Side-chain substitutions in a minibinder against a lipoyl-binding domain protein

The target was a lipoyl-binding domain-containing protein from Bacillaceae, or possibly one domain of it.

Target sequence: MIETIVKSSQSPYYEISREDQMILSPFEGTVSEILMKEKAYFYEWEPILTIRTLAGEIKDVSVPFSGSVVQLLVKAGDKIAINTRLASLQDDLLVTGCD

Starting minibinder, 91 residues: EDFMDEQARLFKRRLKALDPNADSENYINWLANLFMNHARRQVARIARARGGGGTLSEDEIRTIIRRMIVRMLRRLARFRARRRARRRARR

Predicted complex (target, then binder):
């Protein structure tokens, strides 16, 4: 018997599978550089990739939590828009008071 | 819900104060959404660890989220200082 994990809520920003977060682009432009590989660990604010915006600025894509990269969905040179799927990440969760 | 929205507004206010010129409003909202989703999952994990049927009071949740906000912003300041040092070394 195959049990499919079904998420009841539909979020425009991410799809939740266990503890993963799908990261949607906050910028429109072109992927400039991929800085993290799949399965790479990252700390808070470390850039995962960079985007050259339409105005020509280079912007970091980073998140306010630590974790690991589950899947990269874009590569350098890809044209992207707001809400383009960039990567899925597994965020770290701490259990306070648990030994 | 109004409580969590207040925490999101606090996060955004503090993030803007750290570097008022760095980020667009859209990006700040994007960060706040990611942070609050992480915070909700963190709160749920802690509640589950407390014995499965336990609930956290608003005061307990406020304490957890406040600590997370402080930690995140402290790490941002450290990260930015480290990036500035690396840029100088590359030049």
């Amino acid at each position: 018997m195959i049990e499919t994990i079904v998420k009841s809520s539909q979020s425009p920003y991410y799809e939740i599978s266990r503890e993963d977060q799908m990261i949607l682009s906050p910028f429109e432009g072109t992927v400039s550089e991929i800085l993290m590989k799949e399965k790479a660990y990252f700390y808070e604010w470390e850039p995962i990739l960079t985007i050259r915006t339409l105005a020509g600025e280079i912007k970091d894509v980073s998140v306010p939590f630590s974790g690991s990269v589950v899947q990269l969905l874009v590569k350098a040179g890809d044209k992207i828009a707001i809400n383009t799927r960039l990567a899925s990440l597994q965020d770290d969760l701490l259990v306070t008071g648990c030994d | 819900e109004d409580f969590m929205d207040e925490q999101a507004r606090l996060f955004k206010r503090r993030l803007k104060a750290l570097d008022p010129n760095a980020d667009s409003e859209n990006y700040i909202n994007w960060l706040a959404n990611l942070f609050m989703n992480h915070a909700r999952r963190q709160v749920a994990r802690i509640a589950r660890a407390r014995g499965g049927g336990g609930t956290l009071s608003e005061d307990e949740i406020r304490t957890i989220i406040r600590r997370m906000i402080v930690r995140m912003l402290r790490r941002l300041a450290r990260f930015r200082a480290r990036r500035r040092a690396r840029r100088r070394a590359r030049r």

The site on the target combined nonpolar side chains, including Pro26, Phe27, Trp45 and the run from Val63 to Phe65, with the acids Glu44, Asp60 and Asp91. A loop carrying Leu93, Leu94 and Val95 offered further hydrophobic surface. The starting binder, which served as the first working design, met this site with its second and third helices. All structures and outcomes were computed rather than measured, each effect coming from a comparison of predicted interfaces.

1. With Leu34Gln/Phe35Trp/Leu76Met in place, the target was predicted to be engaged less well than by the working design. In helix 2, Leu34 had rested against target Ile23, Val63 and Pro64, whereas glutamine only grazed that region. Trp35 still met target Pro64, and Met76 in helix 3 still met target Trp45. A polar amide on a nonpolar patch was a plausible cause, although the substitutions were not tested separately.

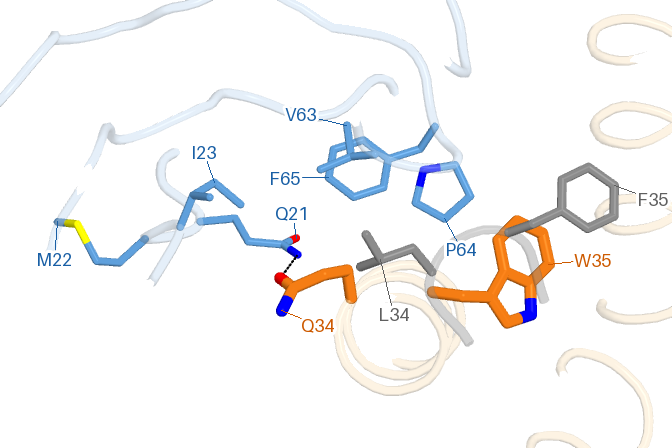
Leu34Gln/Phe35Trp beside target Ile23, Val63, Pro64 and Phe65, with old side chains in gray, new ones in orange and target residues in blue. Dashes in these pictures mark polar contacts in a single prediction; the discussion ignores those that don't recur across predictions.

2. In the Phe35Tyr/Leu76Val/Arg83Tyr variant, the binder's modelled hold on the target was far weaker. Tyr35 stayed on target Pro64, but the short Val76 lost steady contact with target Trp45, and neutral Tyr83 could not replace arginine's salt bridge to target Asp60. The binder shifted, and its Arg86 took over that bridge. Its residue 72 also lost a backbone hydrogen bond to target Trp45, suggesting that helix 3 had loosened around the indole.

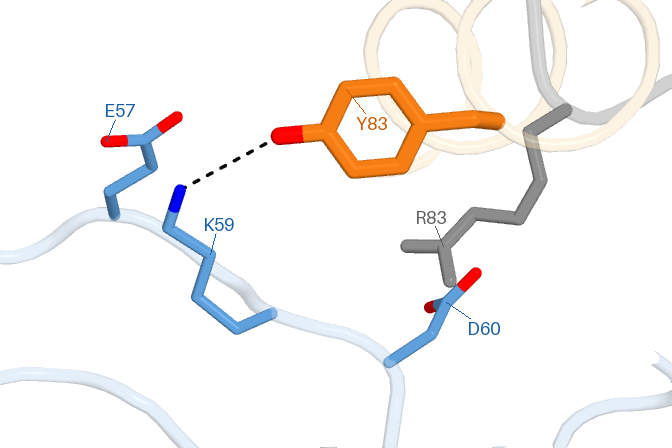
Arg83Tyr near target Glu57, Lys59 and Asp60, with the old binder laid onto the new pose.

3. According to the prediction, Leu31Asn/Arg45Leu made the binder worse at holding the target. Both sites lay in helix 2. Leu45 kept arginine's contacts with target Leu93 and Val95, while Asn31 retained target Trp45 and added Pro64. The contacts alone did not explain the decline, though burying an amide against these rings may have carried a desolvation cost.

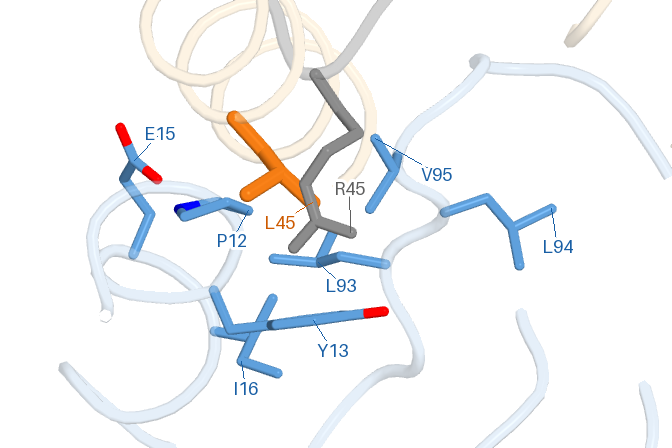
Arg45Leu beside target Ile16, Leu93, Leu94 and Val95.

4. If the binder took on Gln42His/Arg45Lys, its engagement with the target was expected to be impaired. Like glutamine, His42 lay against target Leu93 and Leu94 and hydrogen-bonded to the Leu94 backbone. Lys45 gained a bond to the backbone of target Leu93 but left Val95, and binder Arg41 lost its bond to the backbone of target Glu19. These losses may have outweighed the gain.

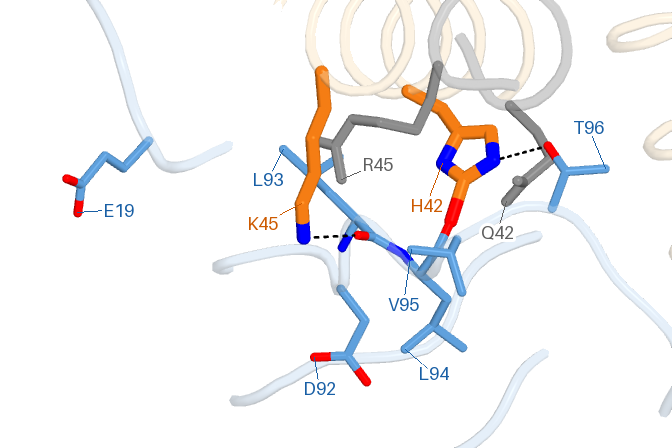
Gln42His/Arg45Lys with target Glu19 and the loop from Asp92 to Thr96.

5. The predicted affinity of the Asp2Ser/Trp30Met variant, set against the working design, came out far ahead. Binder position 2 had no lasting target contact in either form. In helix 2, Trp30 had touched target Ile23 and Pro26 and bonded to the Leu24 backbone, whereas methionine kept only Pro26. However, binder Asn26 now packed against target Pro26, and binder Tyr27 hydrogen-bonded to the side chain and backbone of target Ser62. Exchanging a rigid indole for a slimmer, flexible chain may have let its neighbours settle, although a contribution from Ser2 could not be excluded. Both substitutions entered the working design.

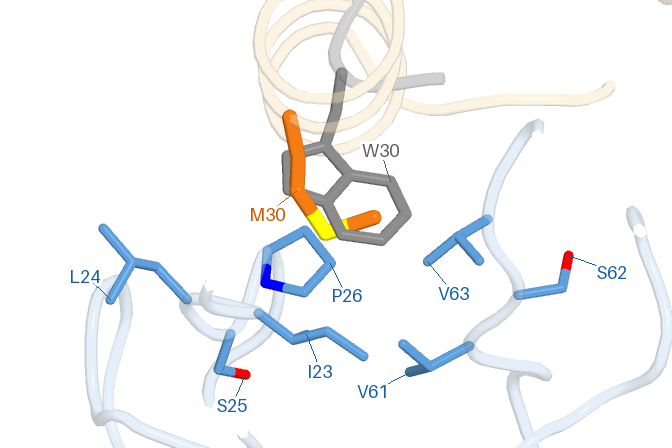
Trp30Met beside target Ile23, Leu24, Pro26 and Ser62.

6. With Arg41Glu/Ala44Phe/Leu76Lys, computed binding went down. Arg41 in helix 2 had formed a salt bridge with target Asp91 and a hydrogen bond to the Ser17 backbone. Glutamate paired with target Arg18 instead, and the pose changed. Phe44, like alanine, found no stable partner, and Lys76 remained on target Trp45. The charge reversal probably suited the acidic Asp91 poorly, despite the replacement ion pair.

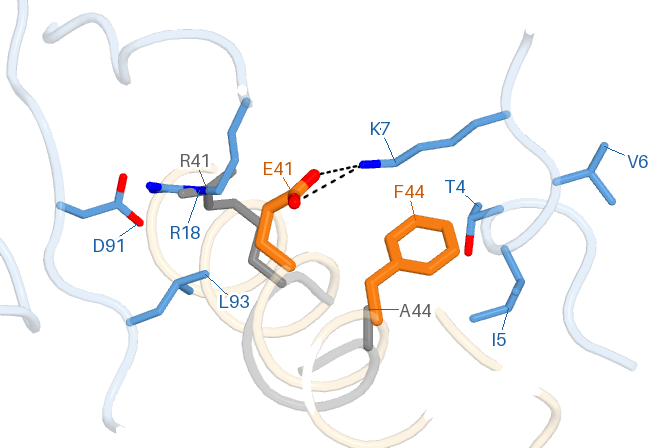
Arg41Glu/Ala44Phe with target Ile5, Arg18, Asp91 and Leu93.

7. With Met72Ser/Phe79Val/Arg83Lys in place, the target was engaged better in the model than by the working design. All three lay in helix 3. Ser72 gave up methionine's packing against target Trp45 and Pro64, but kept the backbone bond to Trp45 and added hydrogen bonds to Glu44 and Trp45. Val79 left target Pro47 and only brushed Trp45, while Lys83 preserved the bridge to target Asp60. Binder Arg75 traded its salt bridge with target Glu44 for a bond to that residue's backbone and settled against Trp45. A small hydroxyl side chain may have fitted this loop's polar groups well, but the gain belonged to the set, and all three substitutions were carried forward.

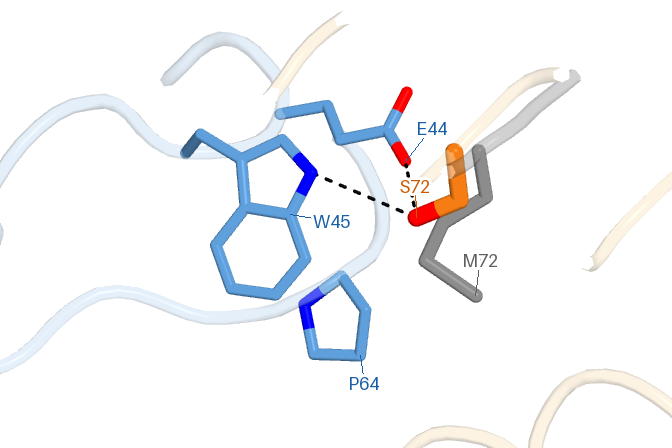
Met72Ser beside target Glu44, Trp45 and Pro64.

8. In the Leu31Ile/Phe35Tyr variant, the predicted hold on the target was much weaker. Ile31 kept target Trp45 and added Pro64, which Tyr35 touched as phenylalanine had. Elsewhere, binder Tyr27 lost its bonds to target Ser62, and binder Val43 moved from target Ile5 to Tyr13. These changes did not readily account for so large a decline. The surface around target Pro64 may have been sensitive to altered branching, an added hydroxyl, or both.

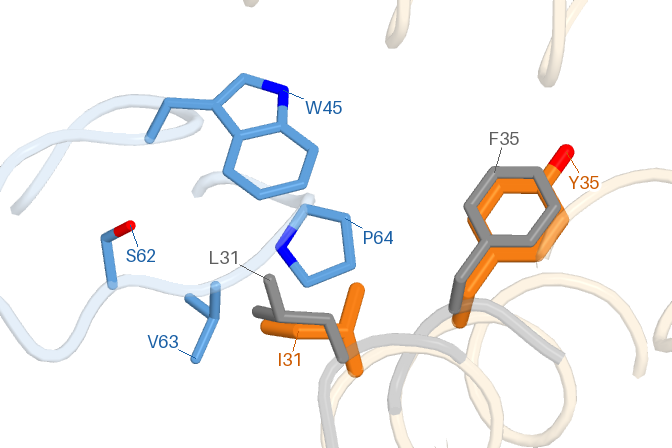
Leu31Ile/Phe35Tyr with target Trp45, Ser62, Val63 and Pro64.

9. According to the prediction, Arg45Lys/Leu76Arg made the binder about as good at holding the target as before. Lys45 lay against target Leu93 and Val95, and Arg76 against target Trp45, as their predecessors had. The methylene groups of long charged side chains can supply such packing. Binder Tyr27 again lost its bonds to target Ser62, this time without net cost, as new contacts formed elsewhere. The working design was left unchanged.

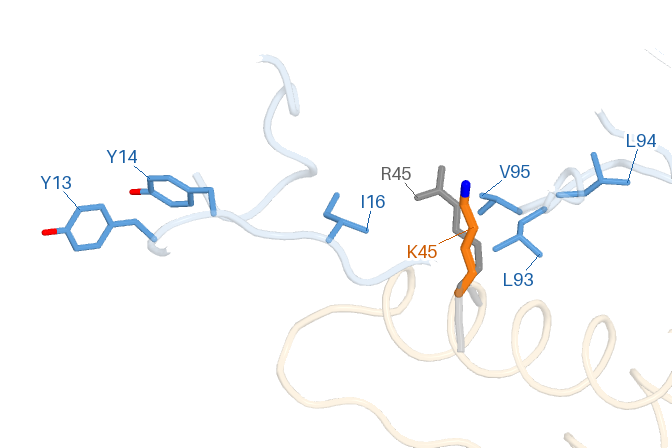
Arg45Lys near target Ile16, Leu93 and Val95.

10. If the binder took on His38Ser/Ser72Gln, its engagement was expected to be severely impaired. In helix 2, Ser38 still hydrogen-bonded to target Asp91 but lacked the imidazole's packing against Phe65 and Asp91. The longer Gln72 abandoned target Glu44 and Trp45 for the Pro64 backbone, Phe65 and Leu93. As the binder moved, its Leu31 left target Trp45 and its Leu34 left target Val63 and Pro64. Disruption of this hydrophobic centre probably contributed to the large loss.

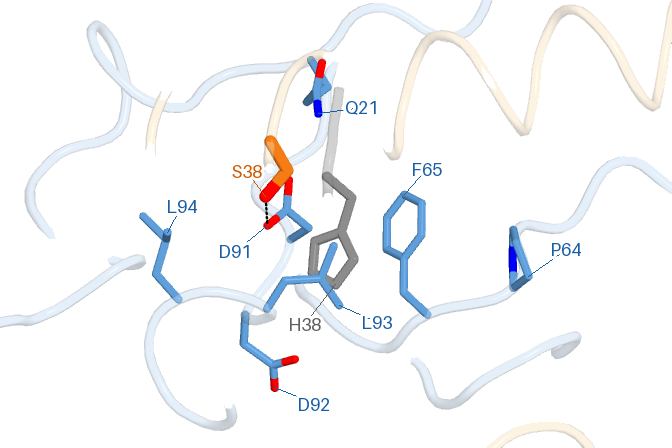
His38Ser beside target Phe65, Asp91 and Leu93.

11. The computed affinity of the Phe3Leu/Leu18Val/Gln42Arg variant came out roughly even with the working design. In helix 1, neither original residue had held the target steadily; Leu3 merely skimmed target Tyr13, and Val18 found no partner. Arg42 exchanged glutamine's packing and its bond to the backbone of target Leu94 for a bond to the Leu93 backbone. In the shifted pose, new contacts such as binder Asn21 with target Lys59 may have compensated. The substitutions were not retained.

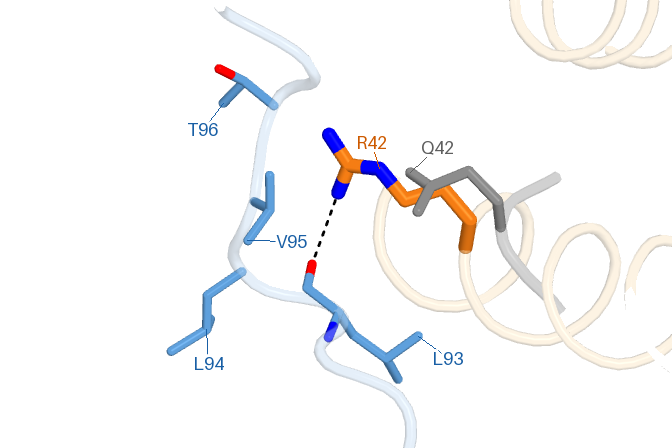
Gln42Arg beside the target loop from Leu93 to Thr96.

12. With Asn26Gln/Leu56Met/Arg75Val, predicted binding stayed about where it was. Gln26 kept target Pro26 and also reached Ile82, while binder loop residue 56 made only glancing contact before and after. Val75 lost arginine's interactions with target Glu44 but still lay against Trp45. Those interactions were apparently dispensable or offset elsewhere, and the working design stood.

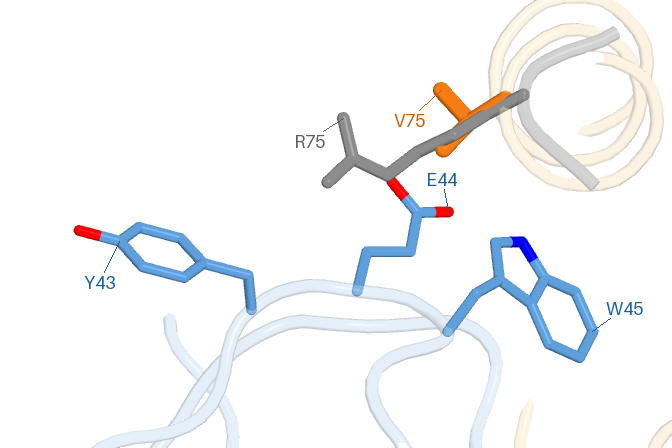
Arg75Val with target Tyr43, Glu44 and Trp45.

13. With Ser24Asn/Asn26Ile/Arg45Phe in place, the target was predicted to be engaged about as well as by the working design. Binder loop residue 24 remained at the fringe of target Pro26 and Phe27, and Ile26 kept target Pro26 while adding Ile82. Phe45 covered target Leu94 as well as Leu93 and Val95. Nonpolar side chains thus seemed acceptable on these nonpolar patches, but the set brought no clear gain and was not adopted.

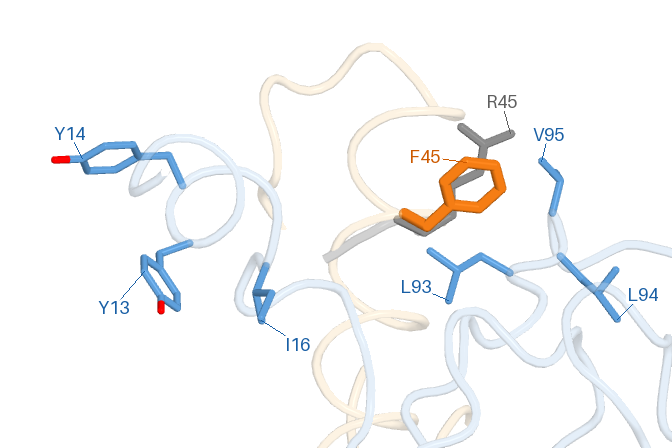
Arg45Phe near target Ile16, Leu93, Leu94 and Val95.

14. In the Met4Val/Leu31His/Ser72Asn variant, the binder's computed hold was weaker. Val4 in helix 1 still touched target Ile2, and His31 kept target Trp45 while bonding to the Ser62 backbone. Asn72 retained the bonds to target Trp45 and gained packing there, but exchanged its Glu44 partner for the Pro64 backbone. The pose shifted. A polar ring at binder position 31, or a side chain larger than serine at 72, may have cost more than the new contacts returned.

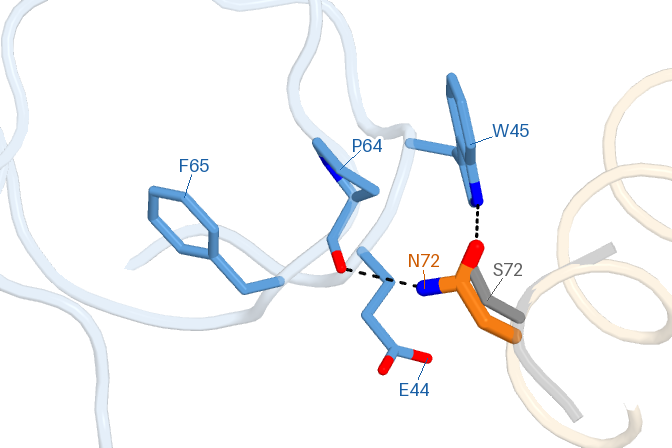
Ser72Asn beside target Glu44, Trp45, Pro64 and Phe65.

15. According to the prediction, Phe35Thr/Arg45Met left the binder less able to hold the target. Threonine scarcely reached target Pro64, against which the phenyl ring had rested. Met45 kept target Leu93 and exchanged Val95 for Ile16, and binder Ser72 lost its bond to target Glu44. Aromatic rings pack favorably against proline, and position 45 had tolerated other residues, so removal of the ring was the likelier cause.

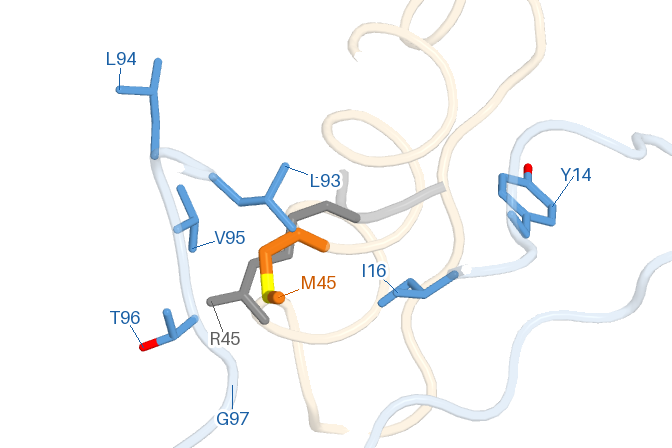
Arg45Met near target Ile16, Leu93 and Val95.

16. If the binder took on Leu34Ser/His38Arg/Arg41Ala, its engagement was expected to suffer. Ser34 hydrogen-bonded to target Gln21 and kept Phe65, but lost Val63 and Pro64. Ala41 gave up the salt bridge to target Asp91, while Arg38 formed bridges to both Asp91 and Asp92 in an altered pose. The new ion pairs apparently could not make up for the lost leucine packing and the original polar arrangement.

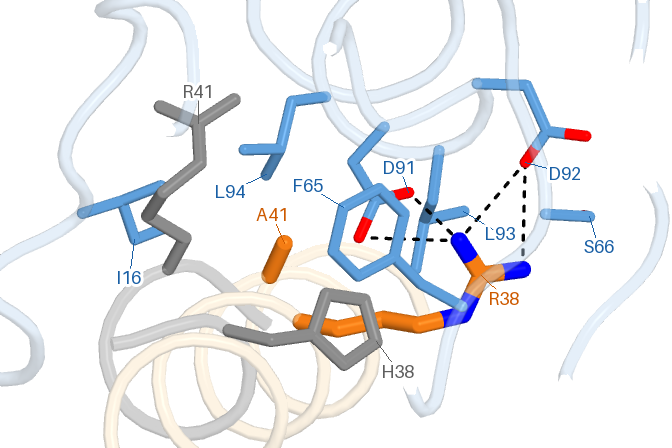
His38Arg/Arg41Ala with target Ile16, Phe65, Asp91, Asp92 and Leu93.

The best design overall was design 7, carrying Asp2Ser/Trp30Met/Met72Ser/Phe79Val/Arg83Lys. It was predicted to bind far better than the starting design, and its interface was modelled with confidence.

Final sequence: ESFMDEQARLFKRRLKALDPNADSENYINMLANLFMNHARRQVARIARARGGGGTLSEDEIRTIIRRMIVRSLRRLARVRARKRARRRARR

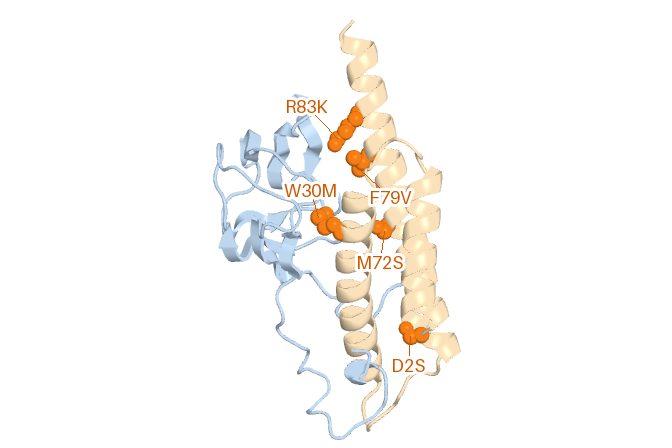
The final complex, with the target in pale blue, the binder in pale orange and side chains that differ from the start as orange spheres.

The predictions favored a hydrophobic centre on binder helix 2, with Leu31 against target Trp45, Leu34 against target Val63 to Phe65, and Phe35 against target Pro64. Beside it, they favored binder His38 and Arg41, which offered target Asp91 a hydrogen bond and a positive charge. Every design that altered one of these five positions fared worse, although each carried more than one substitution.

Around this centre, the predictions favored less bulk: flexible Met30 against target Pro26, and small, hydrogen-bonding Ser72 at target Glu44 and Trp45, each introduced with companion substitutions. Binder Tyr27 covered target Pro26 and Phe27, though its bonds to Ser62 could be lost without net penalty. Helix 3 appeared best served by a residue at 76 long enough to reach target Trp45 and a cation at 83 for target Asp60. Binder positions 26, 45 and 75 accepted quite different side chains in at least some combinations. The predictions argued against polar or reshaped residues in the hydrophobic centre, an acid facing target Asp91, and enlargement of binder residue 72, even where such changes created new hydrogen bonds or salt bridges.